# Redesigning a nanobody against a bacterial DUF465 protein

The target, a bacterial DUF465 domain-containing protein: MSADLINIDSIMGQNHDLQHEFPEFSELIDRLWETDENFAHLADDYTRLNREVIRIEKGVEPRDNQYCEDVKKKRLLHKDRIYAVLISN

The starting nanobody: QVQLQESGGGLVQAGGSLRLSCAASGRTFSTRTVGWFRQAPGKEREFVAAIDGVDGETKYVDSVKGRFTISRDNSKNTVYLEMNSLKPEDTAVYYCGALRRGASGDIARGENYYWGQGTQVTVSS

Modelled complex:
């Protein structure tokens, strides 16, 4: 028994992580993350942006609304770029 | 293709120290949570510590808090477990685990990880 269990959903977040945003591309995402430097940087940046949104929305790291919207816009731009890479493979 | 290699185990006297390493190739640990688990003879594999891949936040099982420190060196794609003030009850095979991307639930749940082959730590009194 541990008093300090960590819920992956609160850290990694199932909200908008790439594997859940693109379940049909799950294997390709894993492969490109390991083998393609440009994809890996893009996916890592998305992951960091997504983590920031999750922390803001859960109140762990409060920010004003405009800041939160700006981070969400950056996340969406990264998601669109990732999608373009996935469909060209 | 997640390949992990633990090292640094061995025999040490109670009160002593060891540093375990978990090395991976490529970008395996980039933005990925990495954990250390241990399995004593006749027992289930249990969570020891984890380090978050984004913010570097750490979590520890209560029995090792203050004695063990998990850290990462992204330039070497390596995660470490520094173990101090070792006790005979710390004796186990220690496994490094890379959390599967998209995993959910309790971070201590072992089925969510890719595993290394383990390194033996033996603490004698």
């Amino acid at each position: 028994m541990s008093a300090d269990l960590i819920n992956i959903d609160s850290i990694m977040g199932q909200n908008h992580d790439l594997q859940h945003e693109f379940p049909e591309f799950s294997e390709l995402i894993d492969r490109l993350w390991e083998t393609d430097e440009n994809f890996a940087h893009l996916a890592d940046d998305y992951t960091r942006l997504n983590r920031e949104v999750i922390r803001i929305e859960k109140g762990v790291e409060p920010r004003d609304n405009q800041y939160c919207e700006d981070v969400k816009k950056k996340r969406l731009l990264h998601k669109d770029r990732i999608y373009a890479v996935l469909i060209s493979n | 293709q997640v390949q992990l290699q633990e090292s640094g185990g061995g025999l040490v006297q109670a009160g002593g120290s060891l540093r375990l390493s978990c090395a991976a190739s490529g970008r395996t640990f980039s933005t990925r949570t990495v954990g250390w688990f241990r399995q004593a003879p006749g027992k289930e594999r249990e969570f020891v510590a984890a380090i978050d891949g984004v913010d570097g936040e750490t979590k520890y099982v209560d029995s090792v808090k203050g004695r063990f420190t998990i850290s990462r060196d992204n330039s070497k794609n390596t995660v470490y477990l520094e173990m101090n003030s070792l006790k005979p009850e710390d004796t186990a095979v220690y496994y490094c685990g890379a959390l599967r991307r998209g995993a959910s639930g309790d971070i201590a749940r072992g089925e969510n990880y890719y595993w290394g082959q383990g390194t033996q730590v033996t603490v004698s009194s």

The site spans a helical surface of the target and a stretch near its N terminus. The binder's CDR1 meets the target's acidic Glu34 and Asp44, while CDR2 faces the basic Arg48, Arg51 and Arg55. CDR3 rests against the target's Leu5, Ile8, Gln19 and Trp33. Residues are numbered sequentially along each chain, without an antibody numbering scheme.

All structures here are models, and the effects on binding are computed estimates that no experiment has tested. Each variant is compared with its parent, the best design up to that point.

1. Thr31Ile/Ser104Gly ranks lower than the starting design. In CDR1, Thr31 hydrogen-bonds to target Asp44 and packs against it and Thr47, whereas isoleucine has no hydroxyl and finds no stable contact. Gly104 gives up a faint CDR3 contact with target Gln14. The binder shifts, bringing its Phe29 against target residues 35 to 37 and breaking its Ser30 hydrogen bond to target Asp44. Weaker anchoring of CDR1 is a plausible cause.

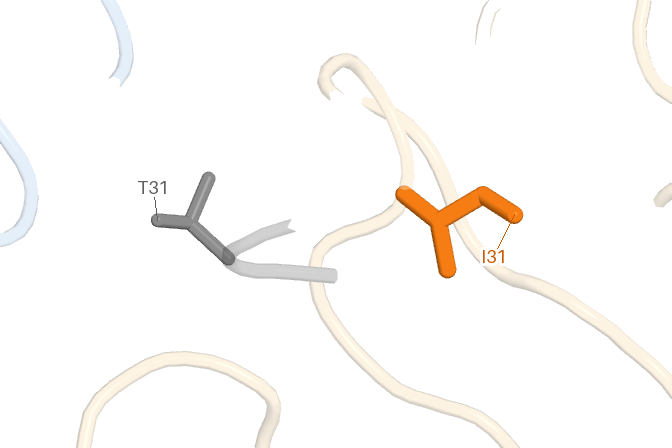
Thr31Ile, with the old binder overlaid on the new pose and the old side chain in gray and the new in orange; target residues, blue in these close-ups, are too distant to be drawn. In every panel, a dashed line is a polar contact in that particular model; the text counts only contacts that most of the models share.

2. Thr31Met/Gly105Asn leaves predicted affinity about the same, so the parent stays. Met31 also lacks the hydroxyl, but its flexible chain reaches the target's Trp33, Asp44, Thr47 and Arg48. In CDR3, Asn105 lies against target Asp9 and Gly13, and in the shifted pose binder Arg101 pairs with target Asp30. These gains may offset the lost hydrogen bond.

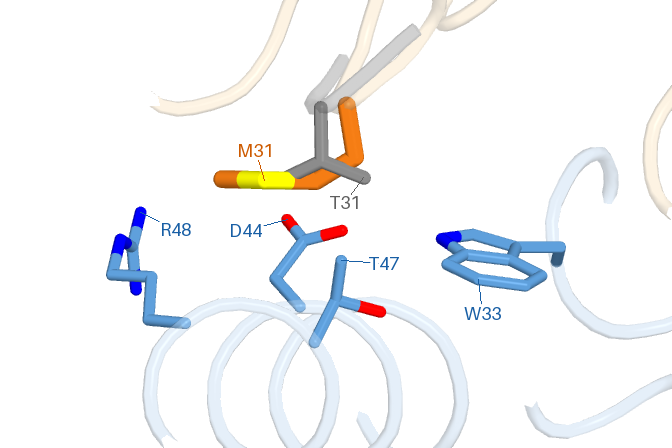
Thr31Met with target Trp33, Asp44, Thr47 and Arg48.

3. Gly105Tyr/Asp106Val is expected to reduce affinity sharply. In the parent's CDR3, Gly105 grazes target Asn7 and Asp9, and Asp106 rests on target Leu5. The variant has no reliable pose. A bulky ring beside a branched side chain could distort the loop, but neither can be singled out.

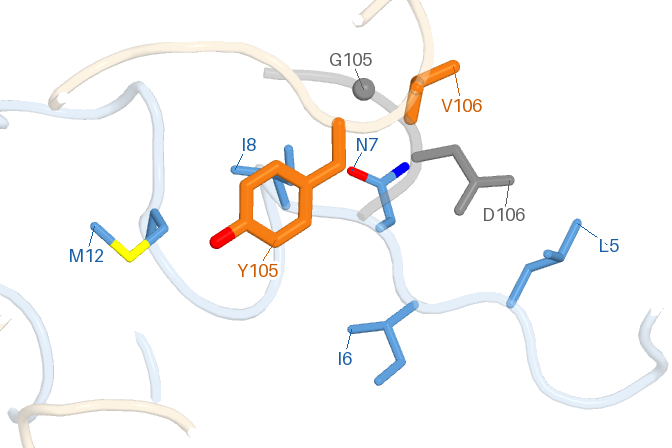
Gly105Tyr/Asp106Val overlaid on the parent's pose, with target Leu5, Ile6, Asn7, Ile8 and Met12.

4. For Val54Leu/Gly102Gln, the predicted effect is negative. Val54 in CDR2 sits against target Arg48 and Arg51, and the longer leucine reaches Asp44 and Thr47 as well. Gln102 in CDR3 packs against target Gln19. However, the pose moves, and the binder loses both the Ser30 bond to target Asp44 and the Thr31 contact with target Thr47. Leucine may be gaining its contacts at CDR1's expense.

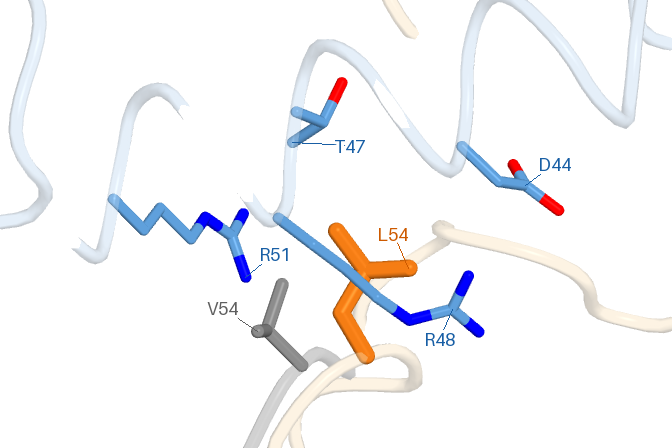
Val54Leu with target Asp44, Thr47, Arg48 and Arg51.

5. Arg27Ile/Ile107Pro ranks far lower. Arg27 in CDR1 only brushes the target around Glu34 and Glu37, while Ile107 in CDR3 packs against target Ile8. No dependable pose emerges for the variant. Removing a positive charge near acidic residues could hurt, as could proline, which restricts the backbone and has no amide hydrogen to donate.

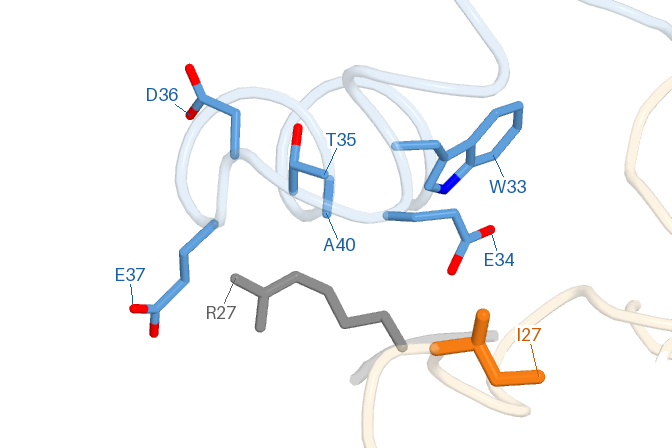
Arg27Ile with target Trp33 through Glu37, and Ala40.

6. With Asp52Asn/Glu57Val, both in CDR2, predicted affinity is much lower. Asn52 still touches target Arg51 but, being neutral, cannot keep the salt bridge that Asp52 makes. Val57 finds target Ile11 and Met12, where glutamate had no lasting partner. As the binder shifts, Ser30 and Thr31 lose their holds on target Asp44 and Thr47, respectively. The missing charge pair looks the likelier culprit.

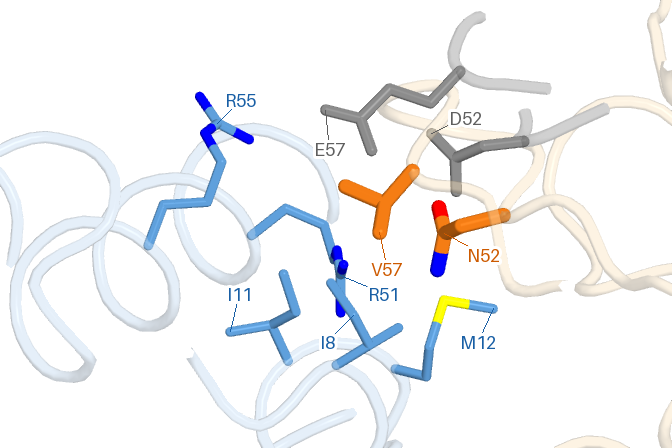
Asp52Asn/Glu57Val with target Ile8, Ile11, Met12, Arg51 and Arg55.

7. Arg32Ala/Asn112Asp has a strongly negative predicted effect. Alanine removes the CDR1 salt bridge from Arg32 to target Glu34, and the complex cannot be modeled with confidence. Asn112 in CDR3 has no regular target contact, which points toward the lost arginine, although the added negative charge could contribute.

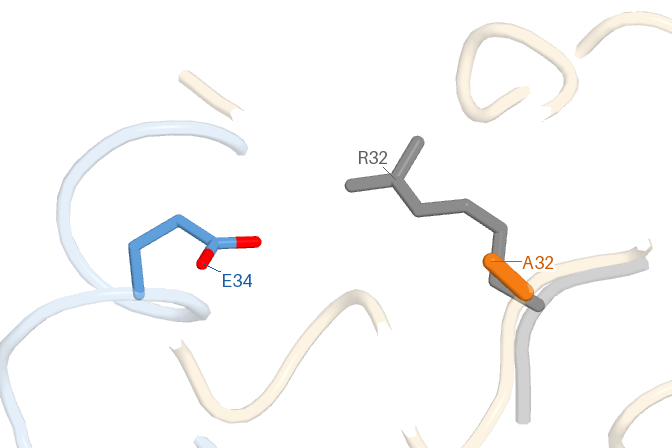
Arg32Ala overlaid on the parent's pose, with target Glu34.

8. Asp52Gly/Lys59Gly also ranks far lower. The salt bridge from binder Asp52 to target Arg51 is again removed, along with a CDR2 lysine that has no consistent partner in this parent. The pose is uncertain, and two new glycines may loosen CDR2 on top of the lost charge pair.

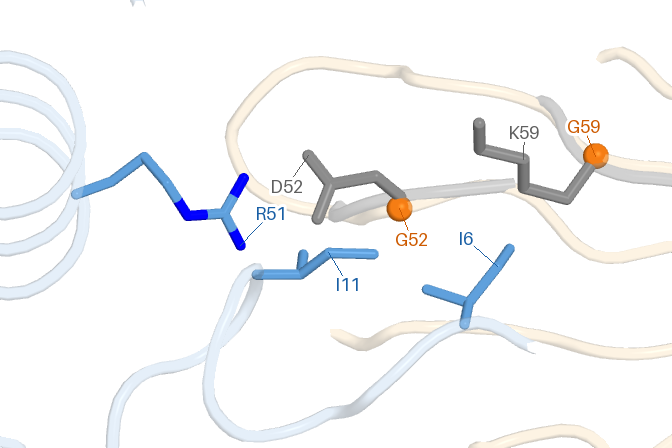
Asp52Gly/Lys59Gly overlaid on the parent's pose, with target Ile6, Ile11 and Arg51.

9. Glu57Met/Ser104Thr ranks higher and becomes the parent. Met57 replaces an unengaged glutamate and packs against target Asn7 and Ile11, while Thr104 settles on target Gly13. The pose adjusts so that binder Asp52 touches target Ile8 and binder Lys59 forms a salt bridge with target Asp9. A flexible, nonpolar side chain seems to suit this isoleucine-rich stretch, here with Asp52 left intact, but either substitution could account for the gain.

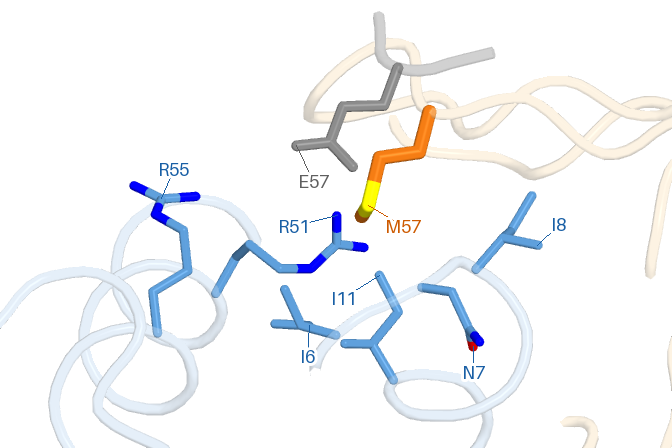
Glu57Met with target Ile6, Asn7, Ile8, Ile11, Arg51 and Arg55.

10. Thr28Glu/Ile51Val is expected to reduce affinity greatly. Thr28 in CDR1 hydrogen-bonds to target Glu34, but glutamate, which would bring a like charge, makes no sustained contact. The binder's Ser30 bond to target Asp44 and its Thr31 packing on target Thr47 disappear too. Position 51 in CDR2 only skims target Ile8 with either side chain, so position 28 is the stronger suspect.

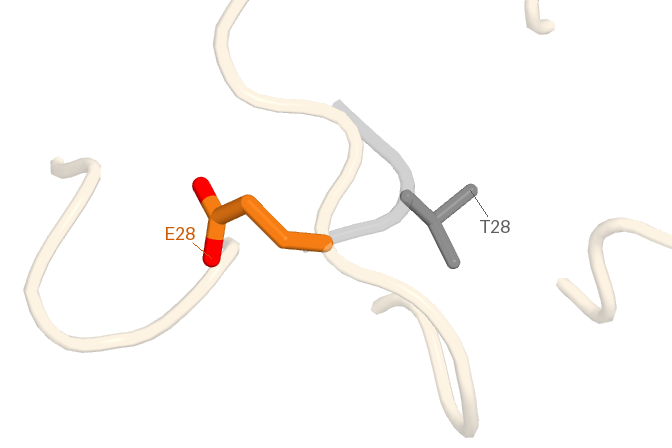
Thr28Glu, with the old binder overlaid on the new pose and no target residue near enough to draw.

11. Predicted affinity is also much lower for Thr28Asp/Ile51Val. Asp28 loses the bond to target Glu34 and ends up near another acid, target Asp44. In the shifted pose, binder Arg101 engages both of those acids, but Ser30, Thr31 and Val54 each lose a contact. Negative charge at position 28 appears unwelcome, though the shared Ile51Val cannot be ruled out.

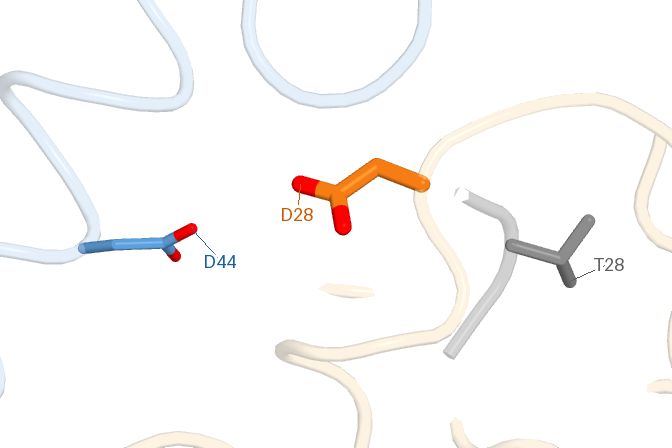
Thr28Asp, with the old binder overlaid on the new pose, beside target Asp44.

12. The predicted effect of Ile107Val/Ala108Ser is positive, and both CDR3 substitutions are carried forward. Like Ile107 in the current parent, Val107 packs against target Ile8 and Met12 and makes a backbone hydrogen bond to target Asp9. Neither alanine nor serine at 108 holds a target contact. The contacts do not explain the improvement.

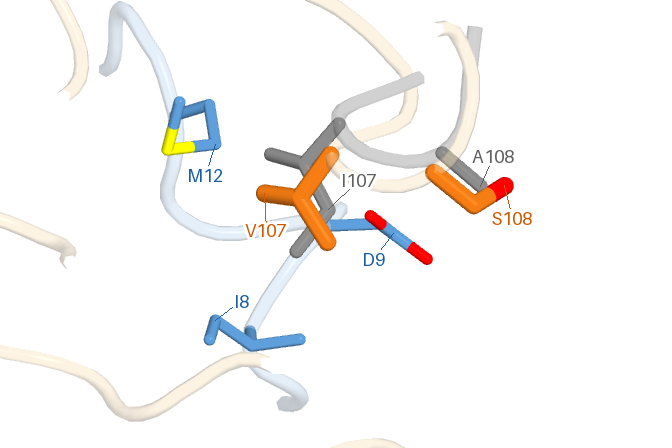
Ile107Val/Ala108Ser with target Ile8, Asp9 and Met12.

13. Thr31Ser/Arg101Ile ranks much lower. Ser31 keeps the hydrogen bond to target Asp44 but loses threonine's packing against Asp44, Thr47 and Arg48, suggesting that the methyl group matters. Ile101 in CDR3 stays on target Trp33 and adds Glu34, yet removes a positive charge beside that acid. Despite small packing gains elsewhere, binder Ser30, Asp55 and Lys59 each lose a contact.

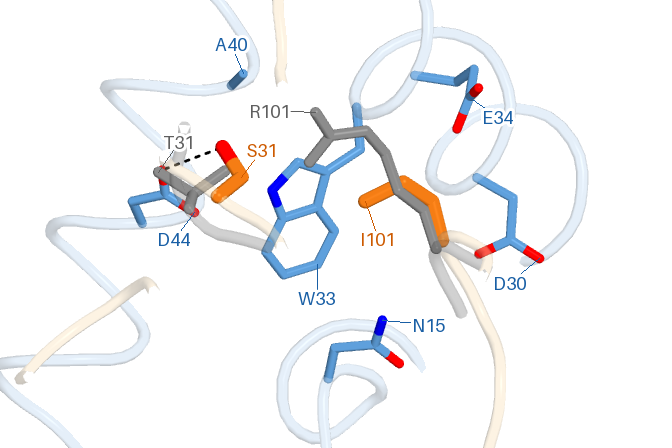
Thr31Ser/Arg101Ile, with the old binder overlaid on the new pose, among target residues including Trp33, Glu34 and Asp44.

14. Ser30Thr/Thr31Asp lowers predicted affinity steeply. Both original CDR1 residues hydrogen-bond to target Asp44, and the variant yields no trustworthy pose. Thr30 retains a hydroxyl, whereas Asp31 would put one carboxylate beside another, making repulsion a reasonable explanation.

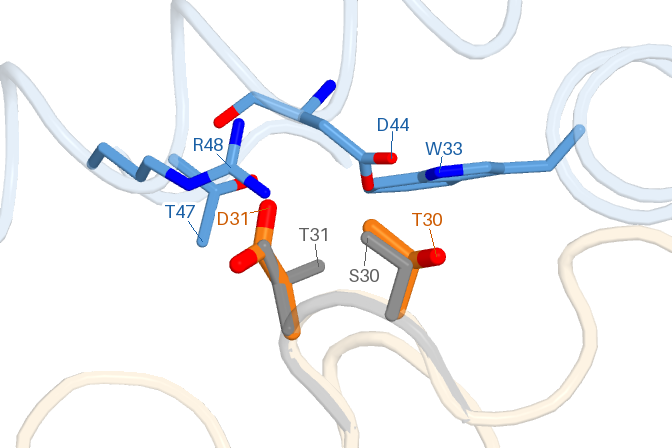
Ser30Thr/Thr31Asp overlaid on the parent's pose, with target Trp33, Asp44, Thr47 and Arg48.

15. Thr31Asp/Arg32Ala has a large negative predicted effect. It replaces the hydroxyl facing target Asp44 with an acid and removes the salt bridge to target Glu34. The pose is again unresolved, consistent with a more negative CDR1 being poorly matched to these two acids.

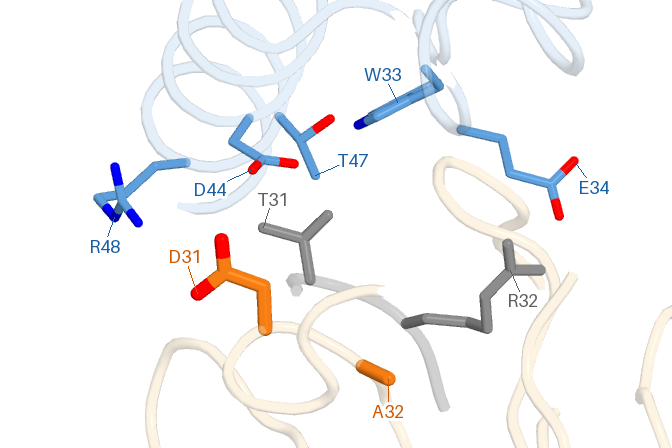
Thr31Asp/Arg32Ala with target Trp33, Glu34, Asp44, Thr47 and Arg48.

16. Arg27Thr/Gly105Lys ranks far below the parent. In that parent, Arg27 forms a salt bridge with target Asp44, despite lying near target Arg48. Thr27 instead hydrogen-bonds to target Glu34, and binder Thr28 loses its own bond to that residue. Lys105 only grazes target Asp9, Met12 and Gln14, while binder Lys59 stops packing against target Asp9. The variant seems to surrender a charge pair for little in return.

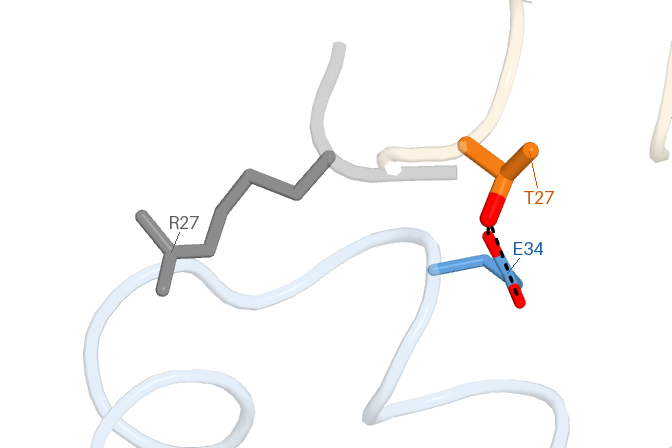
Arg27Thr, with the old binder overlaid on the new pose, beside target Glu34.

17. Gly102Leu/Thr104Glu is expected to reduce affinity substantially. Where glycine hardly reaches the target, Leu102 packs against target Gln19 and Ser26 and makes a backbone hydrogen bond to Gln19. Glu104 trades threonine's packing on target Gly13 for glancing contacts. That loss, the added charge or reduced CDR3 flexibility may outweigh the gains, but the contacts alone do not settle it.

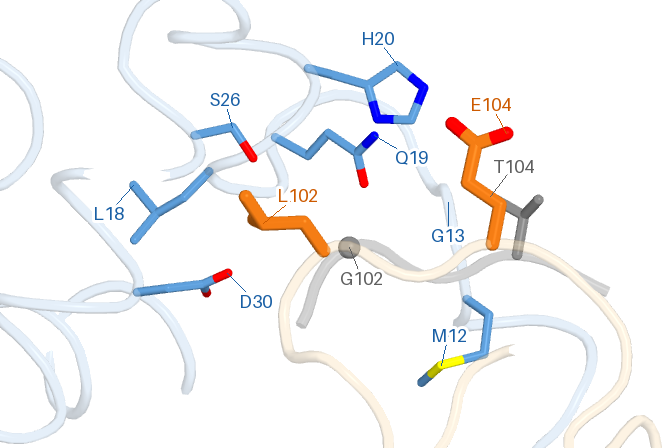
Gly102Leu/Thr104Glu with target residues including Met12, Gly13, Gln19, His20 and Ser26.

18. For Ala50Ile/Asp52Ser, predicted affinity is far lower. In CDR2, Ala50 lightly touches target Ile8, and Asp52 packs against it while pairing with target Arg51. The variant has no convincing pose. Isoleucine may crowd the site, and serine, like asparagine and glycine before it, cannot supply the salt bridge.

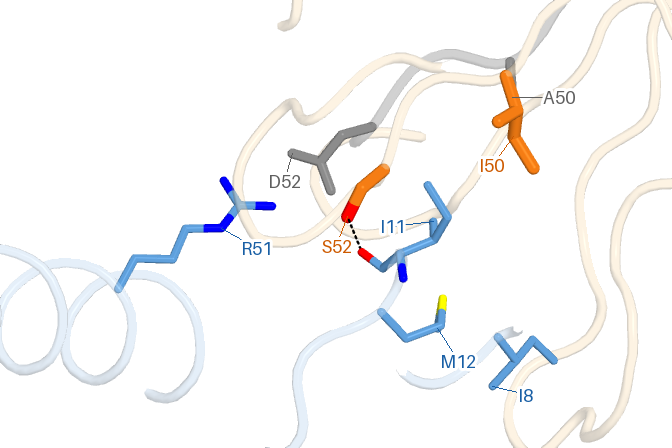
Ala50Ile/Asp52Ser with target Ile8, Ile11, Met12 and Arg51.

The best design overall is variant 12, which carries Glu57Met/Ser104Thr/Ile107Val/Ala108Ser. It ranks far higher than the starting nanobody, and its interface is predicted with moderate confidence.

Its sequence: QVQLQESGGGLVQAGGSLRLSCAASGRTFSTRTVGWFRQAPGKEREFVAAIDGVDGMTKYVDSVKGRFTISRDNSKNTVYLEMNSLKPEDTAVYYCGALRRGATGDVSRGENYYWGQGTQVTVSS

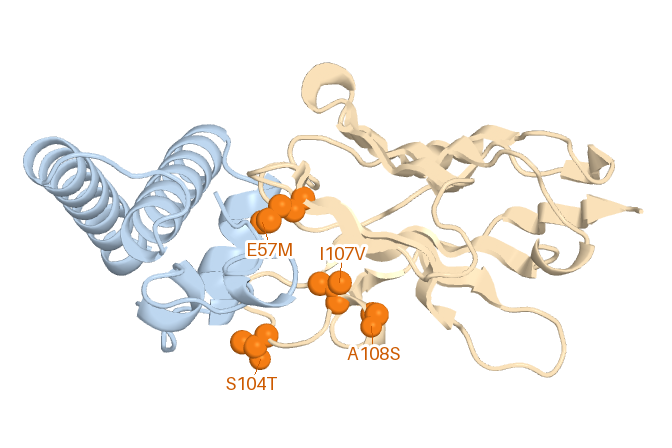
The final complex, with the target in pale blue, the binder in pale orange and the side chains that differ from the start as orange spheres.

Because substitutions come in pairs, preferences at single positions remain inferences. Against the target's Glu34 and Asp44, the predictions favor a CDR1 built from positive charges and hydroxyls: Arg27, Thr28, Ser30, Thr31 and Arg32. Position 31 also appears to need packing against target Asp44 and Thr47, which methionine can provide too. Against the target's Arg51 and Arg55, the models keep the binder's acidic Asp52 and Asp55, with a compact Val54 alongside. Binder Arg101 rests on target Trp33.

The target's N-terminal stretch appears to reward moderately sized nonpolar side chains, with binder Met57 on target Ile8 and Ile11, and binder Val107 on target Ile8 and Met12. Binder Lys59 supplies a countercharge for target Asp9, and binder Thr104 sits against target Gly13.

The predictions argue against acids at binder positions 28 and 31, against removing the charge at 27, 32 or 52, and more tentatively against proline at 107 or bulk at 102. They favor adding contacts while leaving CDR1 seated, since every variant seen to lose the bond from binder Ser30 to target Asp44 ranks lower, whatever it gains elsewhere.